Researcher: The target is a DsrE family protein from Sporomusaceae: MLKAVLHVDEPIKWQLTLANTENLIADVGLENVTLEIIANAAAVKIFGSTESEVASVIEKMKELSNHNVKIIACRNALRANAINEDTLPSYITVVPAGITRIIKKQSEGYSYVKP

The starting design is a 79-residue minibinder: SAQRARDRAEFERVIRAWNRTEDPAKRAEAVRAGKELVERMREHGSSPEELEAYREQARRQMSGDGDALKEEFLRAFEQ

Here is the predicted structure of the unmutated complex.
Amino acid sequence: MLKAVLHVDEPIKWQLTLANTENLIADVGLENVTLEIIANAAAVKIFGSTESEVASVIEKMKELSNHNVKIIACRNALRANAINEDTLPSYITVVPAGITRIIKKQSEGYSYVKP
Amino acid sequence: SAQRARDRAEFERVIRAWNRTEDPAKRAEAVRAGKELVERMREHGSSPEELEAYREQARRQMSGDGDALKEEFLRAFEQ
Repeated sequence: MLKAVLHVDEPIKWQLTLANTENLIADVGLENVTLEIIANAAAVKIFGSTESEVASVIEKMKELSNHNVKIIACRNALRANAINEDTLPSYITVVPAGITRIIKKQSEGYSYVKP
Repeated sequence: SAQRARDRAEFERVIRAWNRTEDPAKRAEAVRAGKELVERMREHGSSPEELEAYREQARRQMSGDGDALKEEFLRAFEQ
């Protein structure tokens, strides 16, 4: 069982991070991974964006959430970027501080990956 | 149908409410609403296949694998 937390802190890293997630799943099989994607800092701006490229990223997030990939947003980052968490897709988990979740997951034996 | 769309929208609200908090009291409230929704889905004629699809979405998208309240909600789909 591979366990990983993928950390996104810049909006431009979303496509790479999602591609890495898909590649990992394809390589080792969904039953053999436990994955969390954690967004903080400016990466949460994707949720407030209306750009057409964002729609494809959001759709891929939805697909991954239907395959037991947890997608997590930092509440502090959402507030700092004036994004109302009530507008986020339902499958997005919101935690008070993304850094705390990242540290906690590593203490639980998750590998830290920053694409 | 409009009724199916309303049920789906309520389901999404339950998932959202769950995923926005770790407070046990707020999670219990979300599960209570979710269980009531499952009863209404049955009254509205949702098939076993439709209910199983909803159960699997909840299992995959609700945070906290192994949480007792989450498991309670998932069991509500199983009749």

Where do they meet?

Modeller: Binder helix 1 lies against the target loop around S90, where binder R20 hydrogen bonds to exposed backbone. Binder R60 and Q61, on helix 3, meet the target helix carrying S65 and N66, and the following binder loop reaches target strand residues K70 and T93. These structures are predictions, and each verdict on binding is computed from them rather than measured. Every mutant is compared with the template, the best design so far.

Researcher: What does R to Q at position 16 do?

Modeller: It gives a poorer predicted binder. This helix 1 residue still touches target S90, but its hydrogen bond moves from the backbone of target L88 to that of D86, perhaps a less useful anchor.

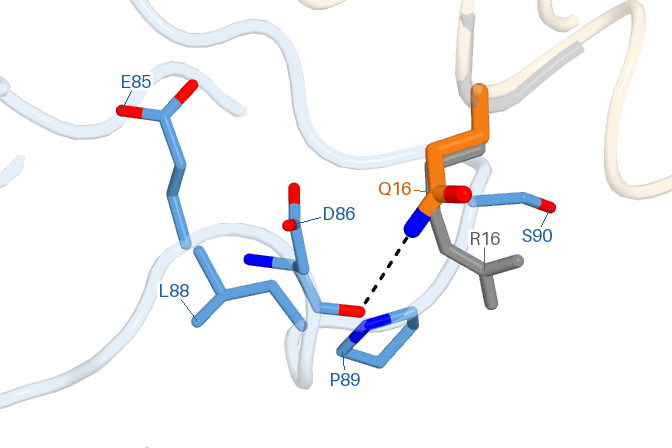
R to Q at position 16, with the old side chain gray, the new one orange, and target residues including D86, L88 and S90 blue. Dashes in these pictures mark polar contacts in a single prediction; the text counts only contacts that most of the models share.

Researcher: And Q to P at position 61, with S to G at 63?

Modeller: That is predicted to be very damaging. Binder Q61 hydrogen bonds to target S65 and N66 and rests against Y91, while binder S63 touches target T93. The mutant cannot be placed reliably, possibly because proline removes those bonds and distorts helix 3.

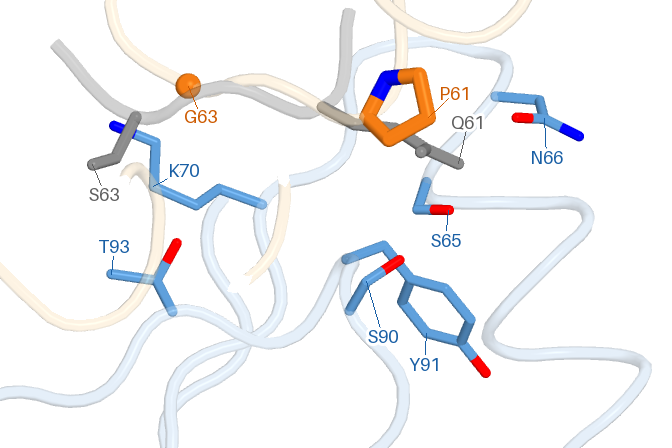
Q to P at 61 and S to G at 63, near target S65, N66, Y91 and T93.

Researcher: What about R to I at position 60 and M to W at 62?

Modeller: A much poorer predicted binder results, with no dependable pose. Binder R60 hydrogen bonds to the backbone of target N66, which an isoleucine side chain cannot do. Binder M62 only grazes target K70, though tryptophan's bulk could also interfere.

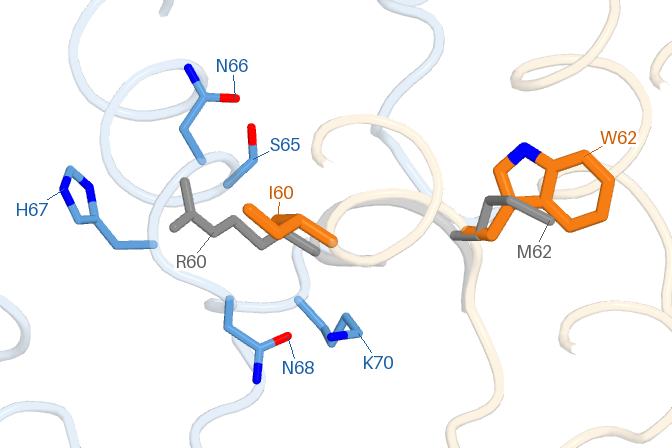
R to I at 60 and M to W at 62, near target N66 and K70.

Researcher: I to T at position 15, with R to G at 16?

Modeller: The pair is predicted to be severely damaging, leaving the docking uncertain. Both original side chains lie against target S90. The substitutions probably reduce that packing, and glycine may loosen helix 1.

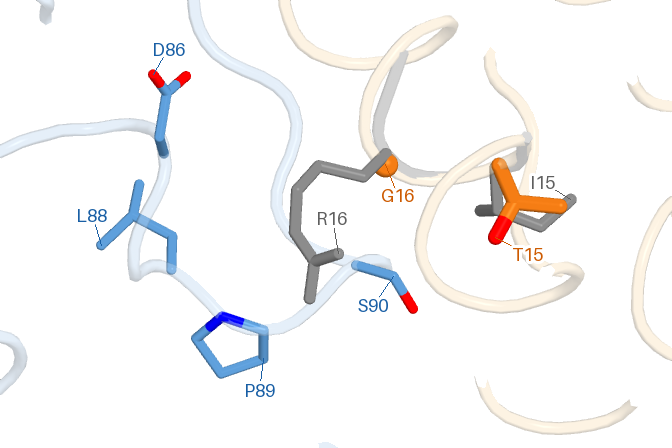
I to T at 15 and R to G at 16, beside target L88 and S90.

Researcher: R to S at position 59, with R to N at 60?

Modeller: This is a much better predicted binder and becomes the template. Binder N60 keeps the hydrogen bonds to target N66 and K70 and adds packing against N68. Position 59 just brushes target N68 and K70, before and after. A compact amide may fit better, and shedding positive charge near target K70 may help, but neither substitution can be credited alone.

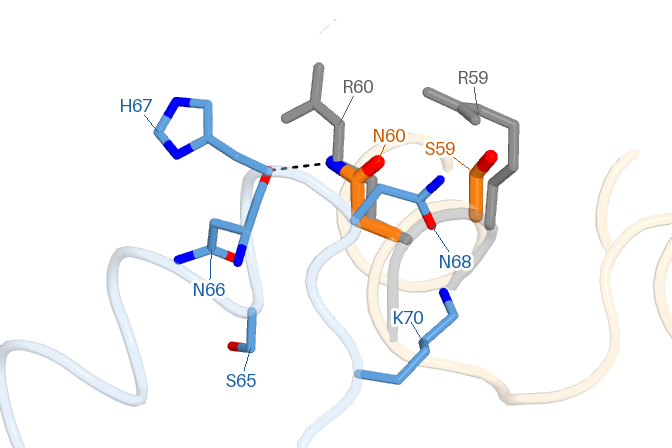
R to S at 59 and R to N at 60, near target N66, N68 and K70.

Researcher: How about R to Y at position 20 and Q to N at 61?

Modeller: Together they are predicted to be very damaging, and no clear pose emerges. Binder R20 hydrogen bonds to the backbone of target E85, L88, P89 and I92, a network tyrosine is unlikely to reproduce. Asparagine may also fall short of target S65 and N66.

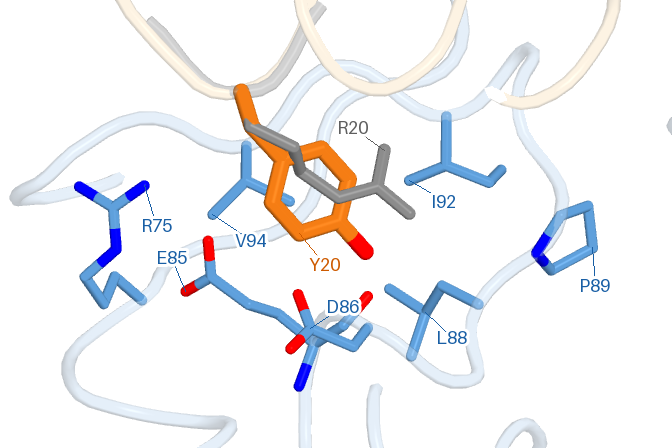
R to Y at 20, overlaid on the earlier pose, among target E85, L88, P89 and I92.

Researcher: N to D at position 60, plus S to Y at 63?

Modeller: That mutant is a far poorer predicted binder, without a trustworthy placement. Aspartate cannot donate binder N60's hydrogen bond to the target N66 backbone. Tyrosine might crowd target K70 and T93, which serine only skims in this template.

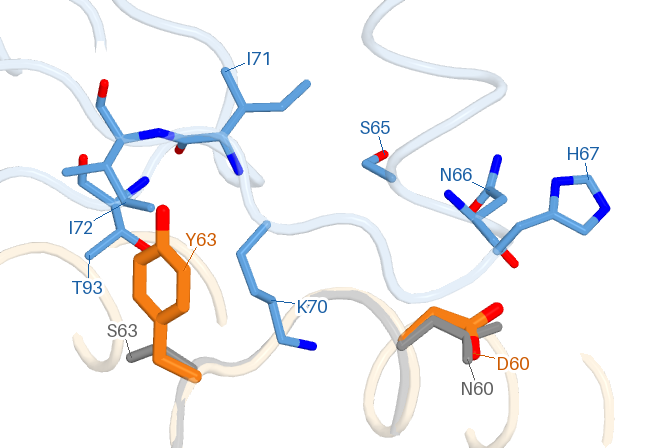
N to D at 60 and S to Y at 63, overlaid on the earlier pose, near target N66, K70 and T93.

Researcher: E to N at position 12, with Q to A at 61?

Modeller: These are predicted to be highly damaging, and the pose is unresolved. Binder E12 hydrogen bonds to target S90, which asparagine may not reach. Alanine lacks the amide that engages target S65 and N66. Either loss could matter.

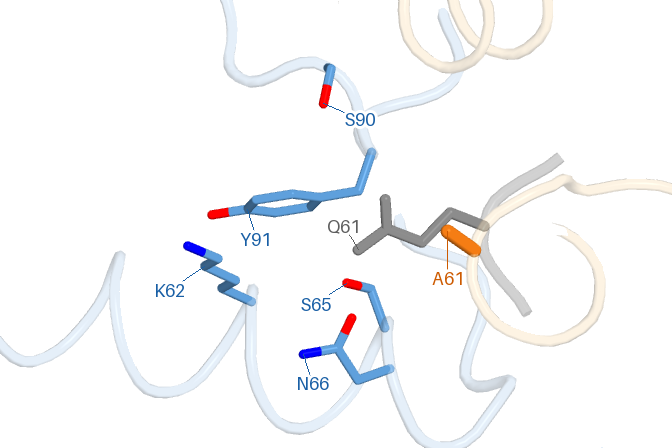
Q to A at 61, facing target S65, N66 and Y91.

Researcher: E to D at position 10, with D to N at 65?

Modeller: The result is a better predicted binder, so both carry forward. Binder loop residue 65 trades a salt bridge with target K70 for hydrogen bonds to N68 and K70, and binder N60 gains packing against target H67. An amide both donates and accepts, which may suit this polar patch. Position 10 makes no consistent target contact, but its contribution cannot be excluded.

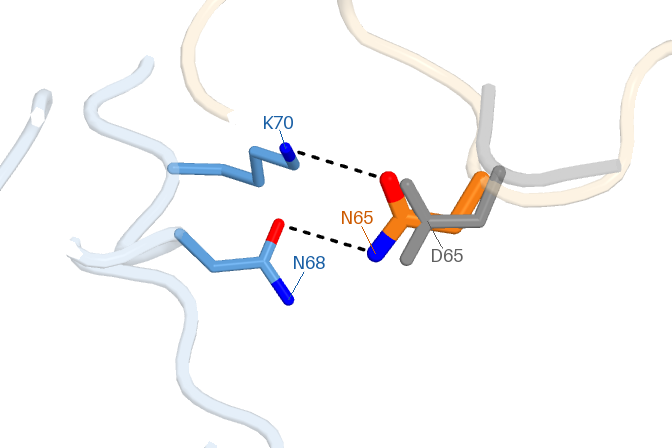
D to N at 65, beside target N68 and K70.

Researcher: What does G to A at position 64 do?

Modeller: It is predicted to be advantageous and joins the template. Neither residue touches the target steadily, so contacts don't explain it. Alanine might restrain the binder loop.

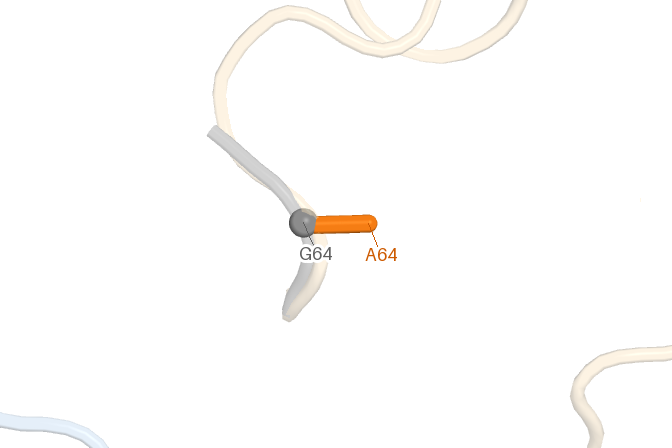
G to A at 64, with no target residue close enough to draw.

Researcher: R to Y at position 20, with E to R at 22?

Modeller: That makes a much poorer predicted binder, with no reliable docking. Besides threatening binder R20's network, it reverses the charge of binder loop residue E22, which now forms a salt bridge with target R101. Repulsion there is plausible.

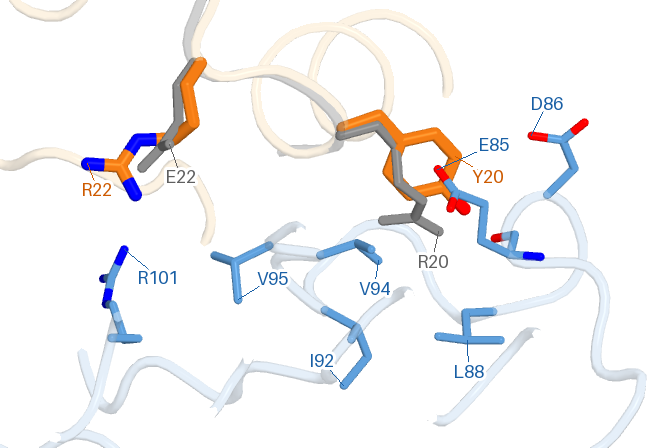
R to Y at 20 and E to R at 22, overlaid on the earlier pose, near target E85, I92 and R101.

Researcher: And Q to F at position 61?

Modeller: It is predicted to be damaging. The ring lies against target K62, S65, N66 and Y91, but glutamine's hydrogen bonds disappear, as does binder N60's contact with target H67. Broader packing apparently cannot replace the polar bonds.

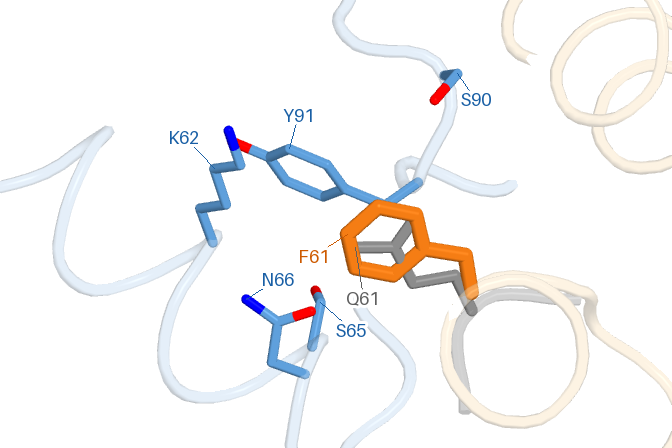
Q to F at 61, among target K62, S65, N66 and Y91.

Researcher: E to S at position 12, with R to H at 20?

Modeller: This is a far poorer predicted binder whose placement is uncertain. Both side chains shorten, so serine may miss target S90, and histidine probably cannot span the target backbone from E85 to I92.

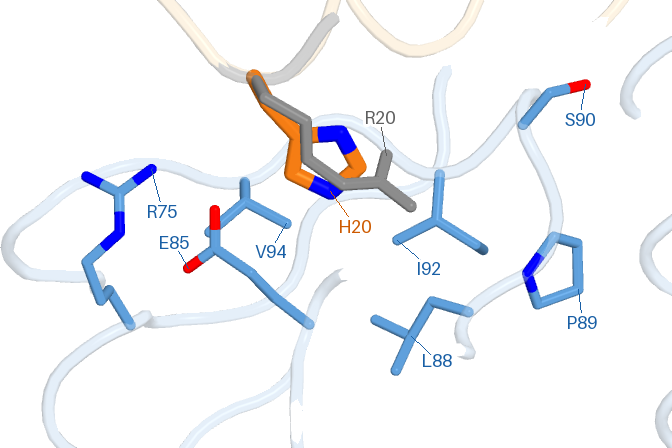
R to H at 20, overlaid on the earlier pose, near target E85, L88, P89 and I92.

Researcher: R to K at position 20, with S to P at 63?

Modeller: The combination is predicted to be very damaging. Lysine forms a salt bridge with target D86 but loses arginine's bonds to the target backbone. Residue 63 shifts from target T93 to K70. Although binder N19 gains a hydrogen bond to target T93, binder N60 loses its contacts with target H67, N68 and K70, suggesting that both patches suffer.

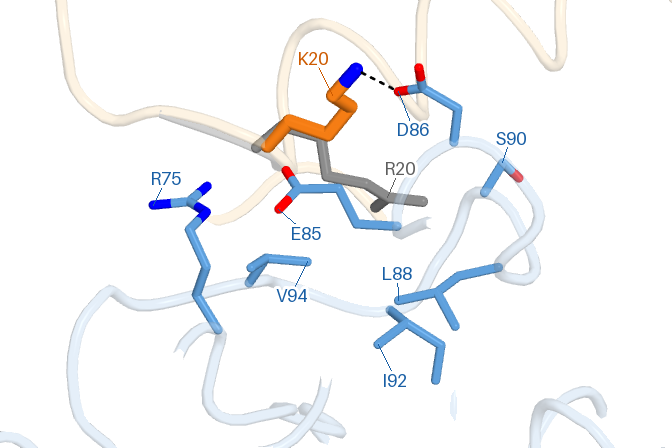
R to K at 20, near target R75, E85 and D86.

Researcher: What about R to K at both positions 16 and 20?

Modeller: The mutant is a poorer predicted binder. Binder K16 keeps its target L88 and S90 contacts and adds a bond to the D86 backbone. Binder K20 again exchanges the backbone network for a salt bridge with target D86, and binder N60 loses target H67. Charge alone seems no substitute for arginine's branched hydrogen-bonding group.

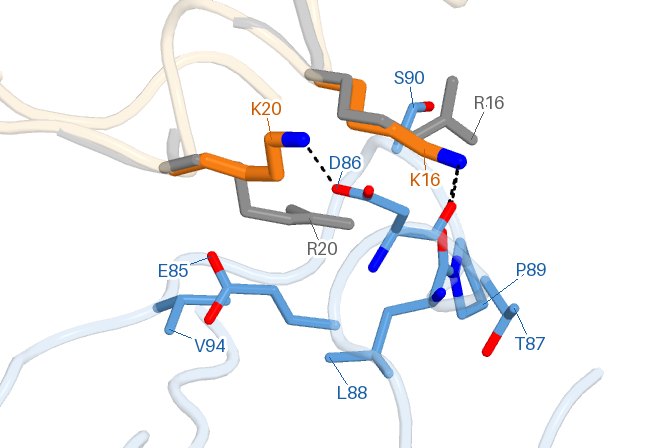
R to K at 16 and 20, near target E85, D86, L88 and S90.

Researcher: S to T at position 59, with N to V at 65?

Modeller: They are predicted to be strongly damaging. Position 59 stays peripheral, while valine gives up the hydrogen bonds to target N68 and K70. Binder N19 and S63 also lose packing on target T93, and binder N60 on target H67. Asparagine may help seat the loop, though threonine could share the blame.

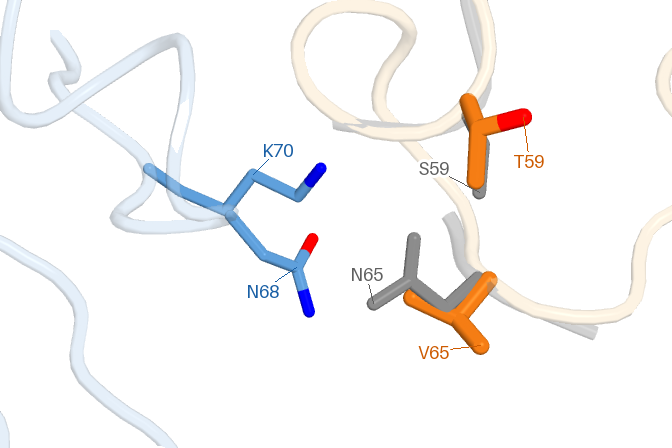
S to T at 59 and N to V at 65, beside target N68 and K70.

Researcher: And I to V at position 15?

Modeller: It is predicted to be tolerated, with about the same outcome, so the template keeps isoleucine. Valine still rests against target S90, suggesting that the extra carbon adds little.

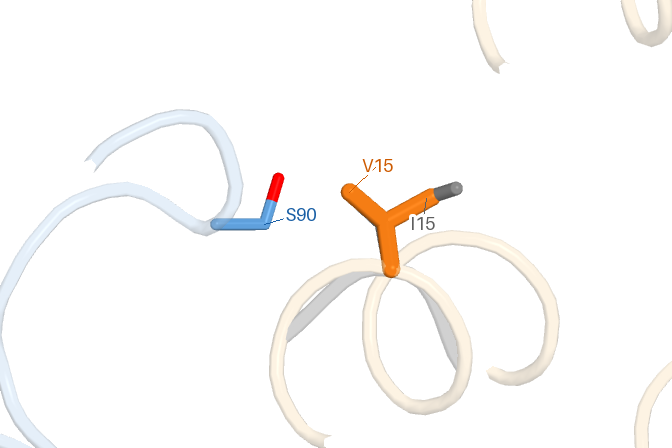
I to V at 15, beside target S90.

Researcher: Which design comes out best?

Modeller: The one carrying D10, S59, N60, A64 and N65, a much better predicted binder than the start, with a confidently modelled interface: SAQRARDRADFERVIRAWNRTEDPAKRAEAVRAGKELVERMREHGSSPEELEAYREQASNQMSANGDALKEEFLRAFEQ

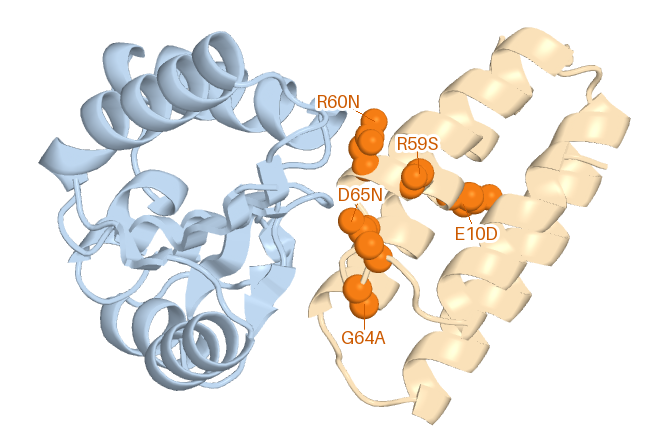
The final complex, with the target pale blue, the binder pale orange, and side chains that differ from the start as orange spheres.

Researcher: So what does this target want from a binder?

Modeller: The predictions favor well-placed hydrogen bonds across two patches. On binder helix 1, that means arginine at 20 and asparagine at 19 to engage target backbone, with E12, R16 and a branched hydrophobic residue at 15 around target S90. Nearby, an acidic residue at 22 complements target R101.

Around helix 3, they favor neutral amides: binder N60 and Q61 against the target helix at N66, and binder N65 against target N68 and K70. Serine at 59 and alanine at 64 accompany them.

They disfavor lysine or rings at 20, and hydrophobic replacements for those amides. Glycine in helix 1 and proline at 61 or 63 also look risky, although most of these warnings come from paired substitutions.